Researcher: The target is a polyketide cyclase from Nitrososphaerota: MVRVTSSKIIDLSQEKIFSGIKDIGKLPTLFPDKYKSFCILEQSDSYILTDEIVSISGKEIKQKVKHTLEPNRMLKSEIIDGDTKGTILVIELNPKSNSRTEIKIDVDIKFGKLGTIFGVFAKHKIKNEINNLIDHFAKTE

The starting minibinder is: DDDDDEEERLAGLILSRSNVVIDGGDDDDDGTLSITMAEDTLDLFERFLEVARRRRDDDDEDTLYIRLLMNVVRMIKAFFRL

The predicted pose of the binder on its target:
């Protein structure tokens, strides 16, 4: 599985940023090439449940997503059904001042098998070790 | 192998600019790759993912995984532009 974390400090208040992300129904408008279908199945005080079809480079993926909001602090989106079930997106807003906020985005992507990305990074470490051994033997020959 | 060299080179650059934790898989886990990247490193990671995608057939299981990661990176960058 792969976890990607990134953050950025933005010169906006946490309230202003949250007002821009809290309406998840606007996601298809913000990413029209991504969302082929987006349907709100349930909406309650604690969560919003969506049924989505997303296109990733021409491949359509069906998923059911649970979105949870903490006002001005957090949006969490969890894929609860579909091929990438267990994938979690978390957006956290951490105030640095009244007019500056750190947006921290944390995505934990679940696959049923080791991803190729893990293999490439592991190969890099192993290849460096093998090259060190080859260099050692070349010097002693 | 040109594509192996490019993938390895980009992986090395990402490792040098990021906090990368690789927890090797054991019998019950598939292993975990955790990458903490500054905003400017996201472009480098997206380029790495593009090279990785080109090395694989469209029907390869890993190709969908790579495309999902590319979509995630693009989404993160979009949120930073709010």
């Amino acid at each position: 599985m792969v976890r990607v974390t990134s953050s950025k400090i933005i010169d906006l208040s946490q309230e202003k940023i949250f007002s821009g992300i809290k309406d998840i129904g606007k996601l298809p408008t913000l990413f029209p090439d991504k969302y082929k279908s987006f349907c709100i199945l349930e909406q309650s005080d604690s969560y919003i449940l969506t049924d989505e079809i997303v296109s990733i480079s021409g491949k359509e993926i069906k998923q059911k997503v649970k979105h949870t909001l903490e006002p001005n602090r957090m949006l969490k989106s969890e894929i609860i059904d579909g091929d990438t079930k267990g994938t979690i997106l978390v957006i956290e807003l951490n105030p640095k001042s009244n007019s500056r906020t750190e947006i921290k985005i944390d995505v934990d992507i679940k696959f049923g098998k080791l991803g190729t990305i893990f293999g490439v990074f592991a190969k890099h470490k192993i290849k460096n070790e093998i090259n060190n051994l080859i260099d050692h033997f070349a010097k002693t020959e | 192998d040109d594509d192996d060299d490019e993938e390895e080179r980009l992986a090395g650059l990402i490792l040098s600019r990021s906090n990368v934790v690789i927890d090797g898989g054991d019998d019950d886990d598939d292993g975990t790759l955790s990458i903490t990247m500054a905003e400017d490193t996201l472009d480098l990671f997206e380029r790495f993912l593009e090279v990785a995608r080109r090395r694989r057939d469209d029907d390869d299981e890993d190709t969908l995984y790579i495309r999902l990661l590319m979509n995630v990176v693009r989404m993160i960058k979009a949120f930073f532009r709010l």

Modeller: Every structure and outcome here comes from computational prediction, with nothing measured in the laboratory.

Researcher: What does the binder swap p.Met37Phe do?

Modeller: It is predicted to be severely damaging. In the binder's second strand, Met37 makes backbone hydrogen bonds to target Thr5 and Ser6. Phenylalanine keeps the Thr5 pairing and meets target Val4, but loses the Ser6 bond. A rigid ring may fit poorly beside these paired strands.

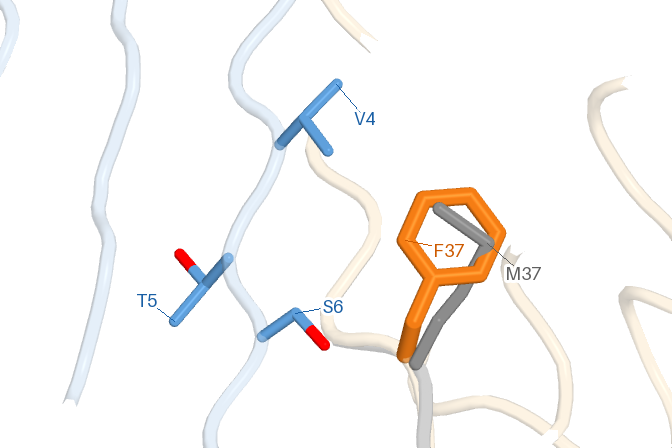
The p.Met37Phe swap, old side chain gray and new orange, with target Val4, Thr5 and Ser6 in blue. In every panel, a dashed line is a polar contact in that particular model; the text goes by what most predictions agree on, which may be fewer bonds.

Researcher: And p.Ile22Asp, in the first strand?

Modeller: It comes out behind in the prediction. Isoleucine rests against target Phe118, Phe121 and Lys125, whereas aspartate only grazes Lys125. A short, charged side chain probably cannot cover that aromatic patch.

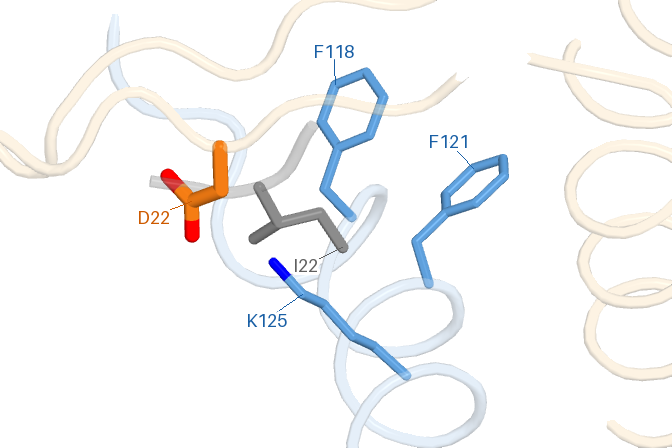
The p.Ile22Asp swap with target Phe118, Phe121 and Lys125.

Researcher: What about p.Ser34Asp + p.Asp62Leu?

Modeller: The pair is predicted to diminish binding. Asp34, in the second strand, sits more firmly against target Arg3 than serine does. In the third helix, however, Leu62 gives up aspartate's contact with target Thr116. That loss may matter, but neither swap is tested alone.

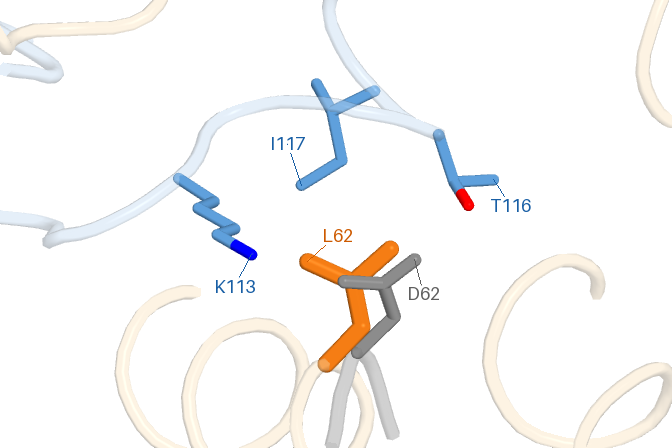
The p.Asp62Leu swap with target Lys113, Thr116 and Ile117.

Researcher: How does p.Arg67Tyr fare, in the third helix?

Modeller: It is predicted to be tolerated, without gain, so the starting design remains the current lead. Tyrosine still lies against target Ser57 but lacks arginine's hydrogen bond to it, suggesting that bond is dispensable.

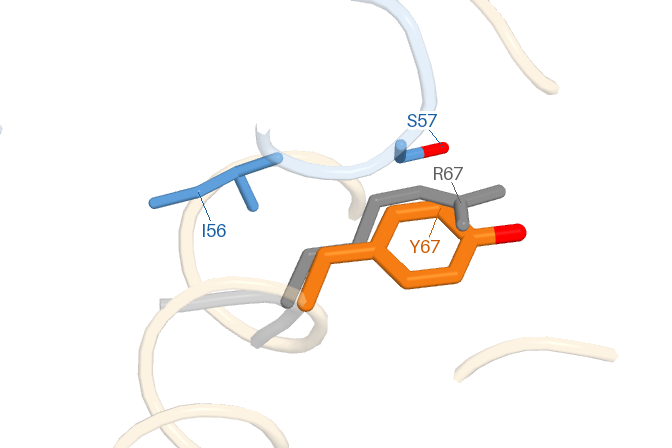
The p.Arg67Tyr swap with target Ile56 and Ser57.

Researcher: And p.Leu42Tyr + p.Val72Gly?

Modeller: This step comes out far behind in the prediction. Originally, Leu42 in the second helix touches target Ser6, and Val72 in the third meets target Val107 and Ile109. Afterwards, the binder cannot be placed reliably. Tyrosine may crowd its site, while glycine removes nonpolar surface and may loosen the helix.

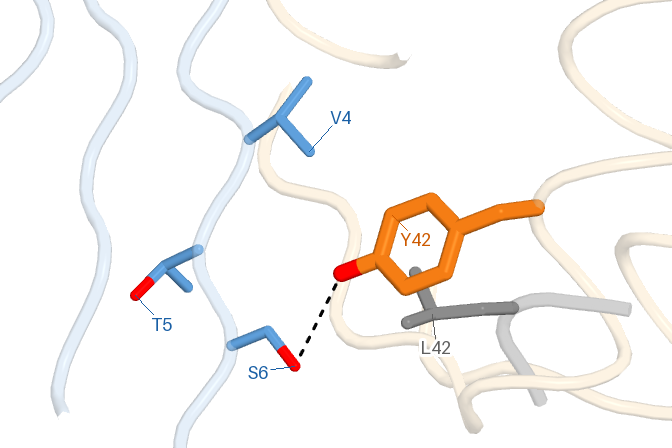
The p.Leu42Tyr swap with target Val4, Thr5 and Ser6.

Researcher: What happens with p.Leu42Ala + p.Phe80Met?

Modeller: It is predicted to diminish binding sharply, leaving no dependable binding arrangement. Alanine shortens the side chain facing target Ser6. Methionine replaces a third-helix ring nestled among target Ser6, Ser7, Lys8, Ile103 and Ile105. Either swap could leave a gap in the packing.

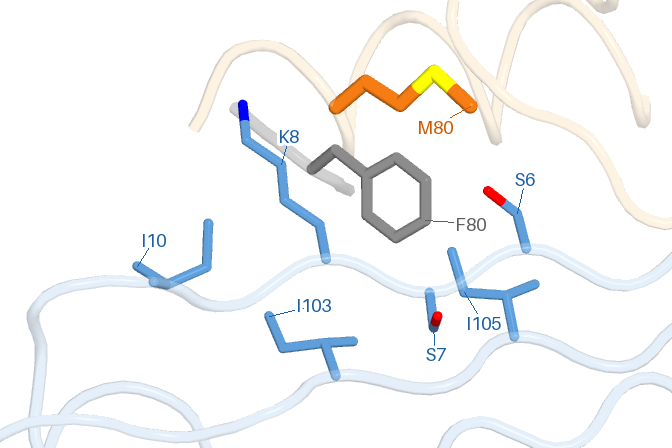
The p.Phe80Met swap with target Ser6, Lys8, Ile103 and Ile105.

Researcher: And p.Leu15Arg + p.Arg56Gln?

Modeller: Together they are predicted to be damaging, and the binder shifts on the target. Leu15, in the first helix, lies against target Phe121 and His124; arginine merely brushes target Ala138. The hydrogen bond from loop position 56 moves from target Thr116 to Glu129. Charge beside the aromatic patch may drive the shift, though either swap could contribute.

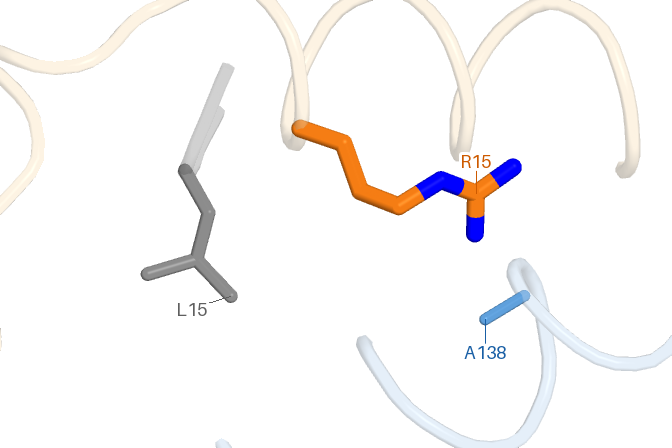
The p.Leu15Arg swap with target Ala138, the old binder overlaid on the new pose.

Researcher: What does p.Glu8Thr do in the first helix?

Modeller: It comes out level in the prediction and is not kept. Glutamate forms a salt bridge with target Lys127 and a backbone hydrogen bond to target His124. Threonine simply leans on His124, so those polar links seem replaceable.

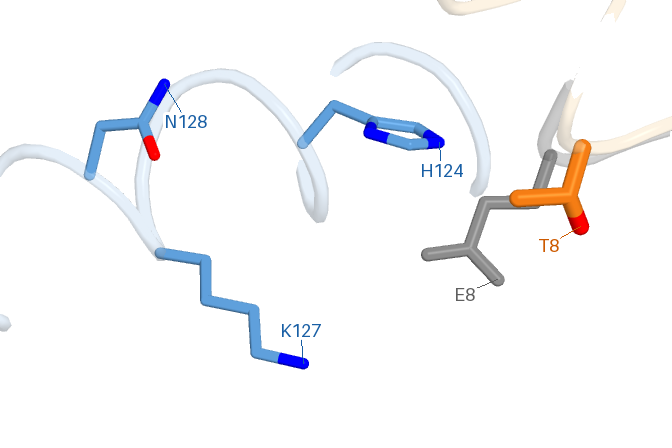
The p.Glu8Thr swap with target His124, Lys127 and Asn128.

Researcher: And p.Phe79Tyr, in the third helix?

Modeller: It is predicted to boost binding and becomes the current lead. Tyrosine retains phenylalanine's contacts with target Ile21, Ile91 and Ile105 and adds target Phe31. Elsewhere, binder Leu64 reaches target Phe111, and binder Tyr65 reaches target Lys113 and Leu114. The hydroxyl-bearing ring may fill this site more completely.

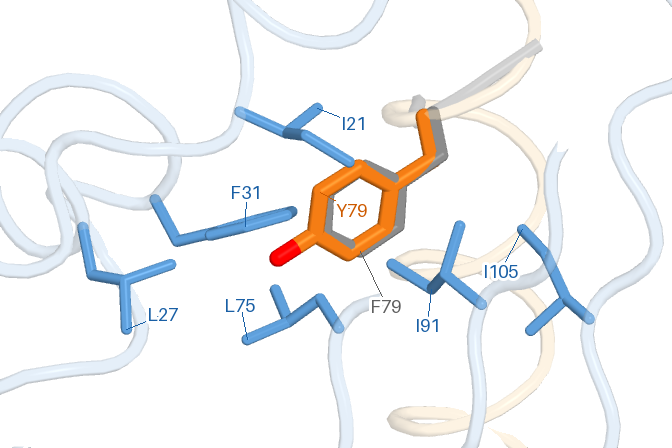
The p.Phe79Tyr swap with target Ile21, Phe31, Ile91 and Ile105.

Researcher: From there, what about p.Ile35Val + p.Leu69Phe?

Modeller: That is predicted to be highly damaging. Val35 preserves the strand pairing with target Arg3 and Thr5. Phe69, in the third helix, adds target Val4 to leucine's partners, Val2 and Ile109. Yet binder Leu64 and Tyr65 lose target Phe111 and Leu114, respectively. The ring may wedge the helix away, although the smaller valine could also cost packing.

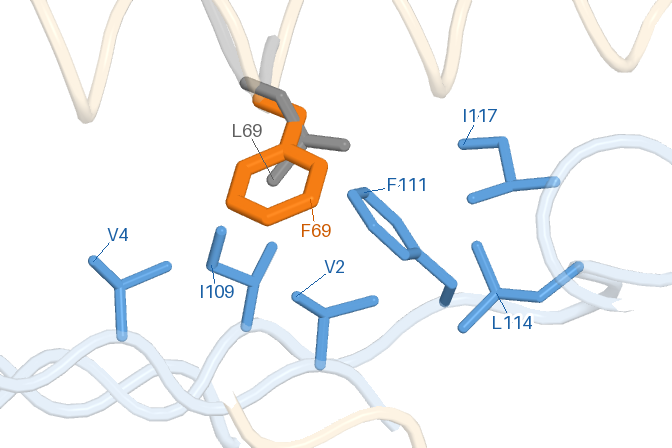
The p.Leu69Phe swap with target Val2, Val4 and Ile109.

Researcher: And p.Gly31Pro + p.Tyr79Phe?

Modeller: It falls behind the current lead in the prediction. Pro31, in a loop, keeps glycine's backbone bond to target Met1 and adds contacts with target Leu114 and Phe118. Restoring Phe79 loses target Phe31. The reversal plausibly explains the decline, given tyrosine's earlier benefit; proline's own effect is unresolved.

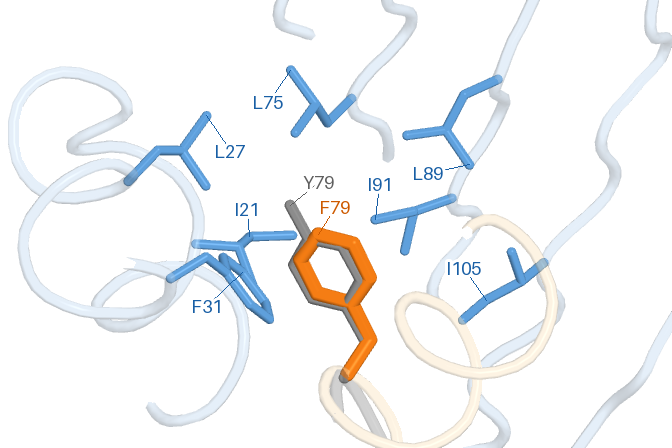
The p.Tyr79Phe swap with target Ile21, Phe31, Ile91 and Ile105.

Researcher: How does p.Ile22Leu + p.Tyr65Thr fare?

Modeller: It is predicted to be advantageous, and both swaps join the current lead. Leucine keeps isoleucine's contacts with target Phe118, Phe121, Ala122 and Lys125. In the third helix, Tyr65 lies along the target loop from Phe111 to Leu114; threonine instead hydrogen-bonds to the backbone of Lys113. Binder Asp30 gains bonds to the backbone of target Leu114 and Gly115, though binder Gly31 loses its bond to target Met1. A smaller side chain may let the loops settle together, but the credit belongs to the pair.

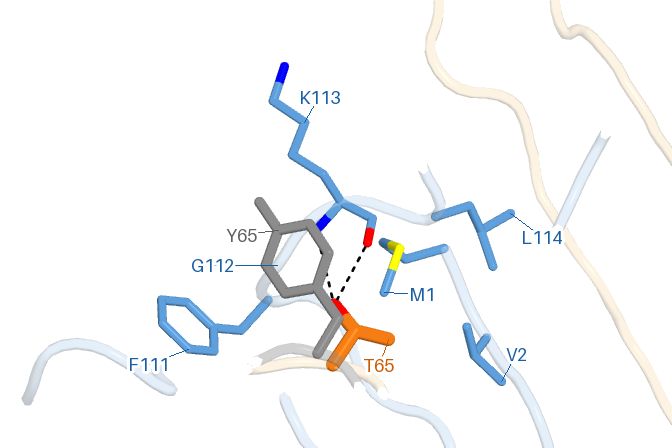
The p.Tyr65Thr swap with target Phe111, Gly112, Lys113 and Leu114.

Researcher: What about p.Glu8Asp?

Modeller: It is predicted to be neutral and is left out. In the current lead, Glu8 forms its salt bridge with target Lys123. Aspartate preserves that and the backbone bond to target His124, adding a further hydrogen bond to the histidine without evident benefit.

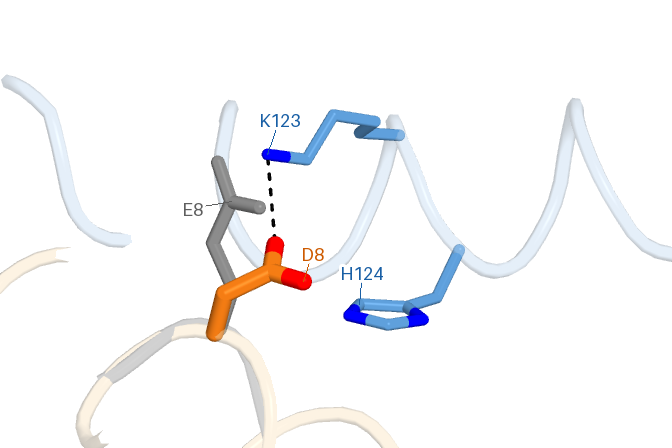
The p.Glu8Asp swap with target Lys123 and His124.

Researcher: And p.Ile35Leu + p.Phe45Tyr?

Modeller: This step is predicted to diminish binding. Leu35 keeps the pairing with target Arg3 and Thr5 and the contact with target Val4. Phe45, in the second helix, only skims Val4, and tyrosine finds no lasting partner. Binder Asp30 loses its bond to target Gly115. These small changes do not clearly explain the result.

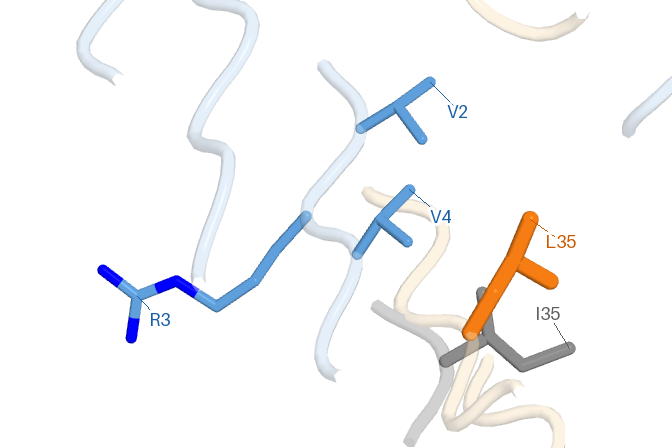
The p.Ile35Leu swap with target Val2, Arg3 and Val4.

Researcher: What does p.Gly12Leu do in the first helix?

Modeller: It comes out behind in the prediction. Glycine scarcely reaches target His124, and leucine only grazes His124 and Asn128. Meanwhile, binder Asp30 loses contacts with target Lys113 and Leu114. The extra bulk may disturb the binder's seating while adding little packing.

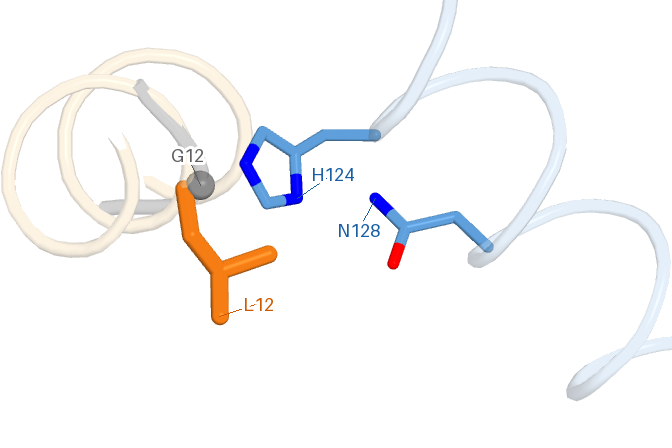
The p.Gly12Leu swap with target His124 and Asn128.

Researcher: And p.Glu39Leu, in the second helix?

Modeller: It is predicted to be severely damaging. Glutamate lies against target Lys8 and forms a salt bridge with it; with leucine, the binder's placement becomes uncertain. A greasy side chain may be ill suited to this polar spot.

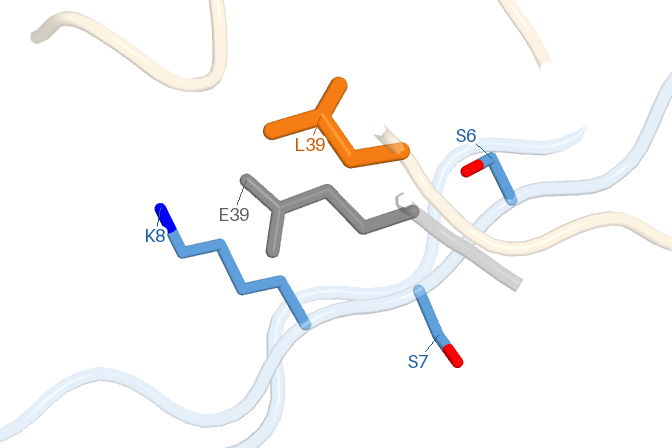
The p.Glu39Leu swap with target Ser6, Ser7 and Lys8.

Researcher: What about p.Glu39Ser?

Modeller: It is predicted to be tolerated, though it is not adopted. Serine still touches target Lys8 without the salt bridge, and binder Phe80 loses its backbone bond to that lysine. Losing the charge therefore seems insufficient to explain leucine's result; polarity or shape probably matters more.

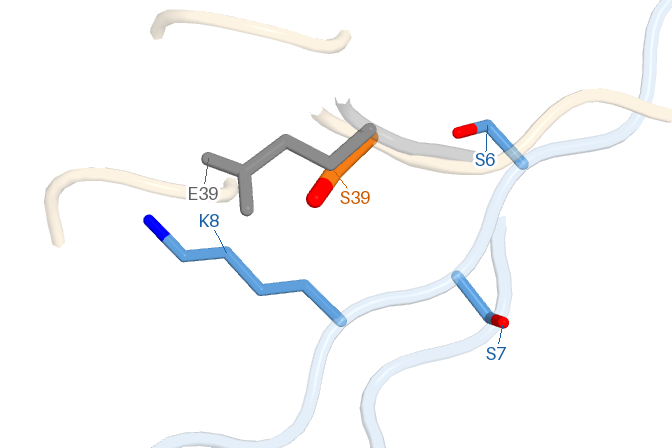
The p.Glu39Ser swap with target Ser6, Ser7 and Lys8.

Researcher: And p.Ala38Pro?

Modeller: It comes out even in the prediction, so alanine stays. Both residues only brush target Ser6 from the loop after the second strand, which apparently accommodates proline's restricted backbone.

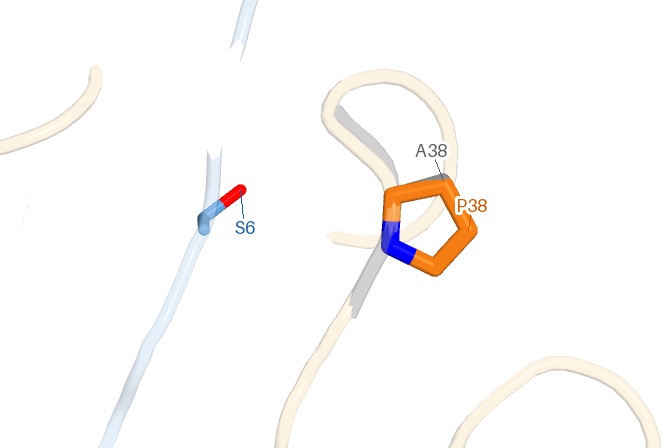
The p.Ala38Pro swap with target Ser6.

Researcher: How does p.Glu8Phe fare?

Modeller: It is predicted to be tolerated, leaving the current lead unchanged. Phenylalanine trades the salt bridge for packing against target Lys123 and His124 and keeps the backbone bond to His124. This position seems to accept very different chemistries.

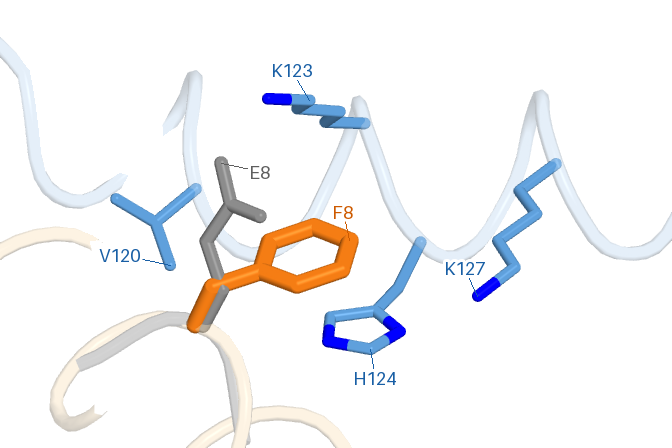
The p.Glu8Phe swap with target Val120, Lys123, His124 and Lys127.

Researcher: Which design is best overall?

Modeller: The one carrying p.Ile22Leu + p.Tyr65Thr + p.Phe79Tyr comes out far ahead of the start in the prediction, with a confidently modelled interface.

Its sequence is: DDDDDEEERLAGLILSRSNVVLDGGDDDDDGTLSITMAEDTLDLFERFLEVARRRRDDDDEDTLTIRLLMNVVRMIKAYFRL

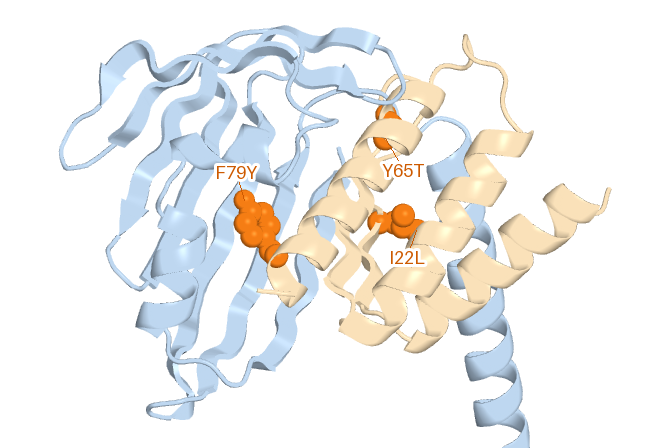
The final complex, target pale blue and binder pale orange, with side chains that differ from the start as orange spheres.

Researcher: What does this target want from a binder?

Modeller: The predictions favor a binder strand whose Leu33, Ile35 and Met37 pair with the backbone of target Met1, Arg3 and Thr5. Beside it, the third helix presents nonpolar Leu69, Val72 and Phe80 to the target's strands. Tyrosine at binder position 79, reaching target Phe31, is the only gain traced to a single swap.

They also favor nonpolar side chains at binder positions 15 and 22, against target Phe121 and its neighbours. Small, polar Thr65 is favored together with Leu22, and both Thr65 and binder Asp30 bond to the backbone of the target's Lys113 to Gly115 loop. Binder position 39 suits polar glutamate or serine, while positions 8, 38 and 67 accept the alternatives tried.

The predictions argue against aspartate at binder position 22, phenylalanine at 37, and leucine at 12 or 39. With less certainty, because the swaps come in pairs, they also discourage charging position 15, enlarging 69, trimming 72 or 80, and replacing Ile35, Leu42 or Asp62.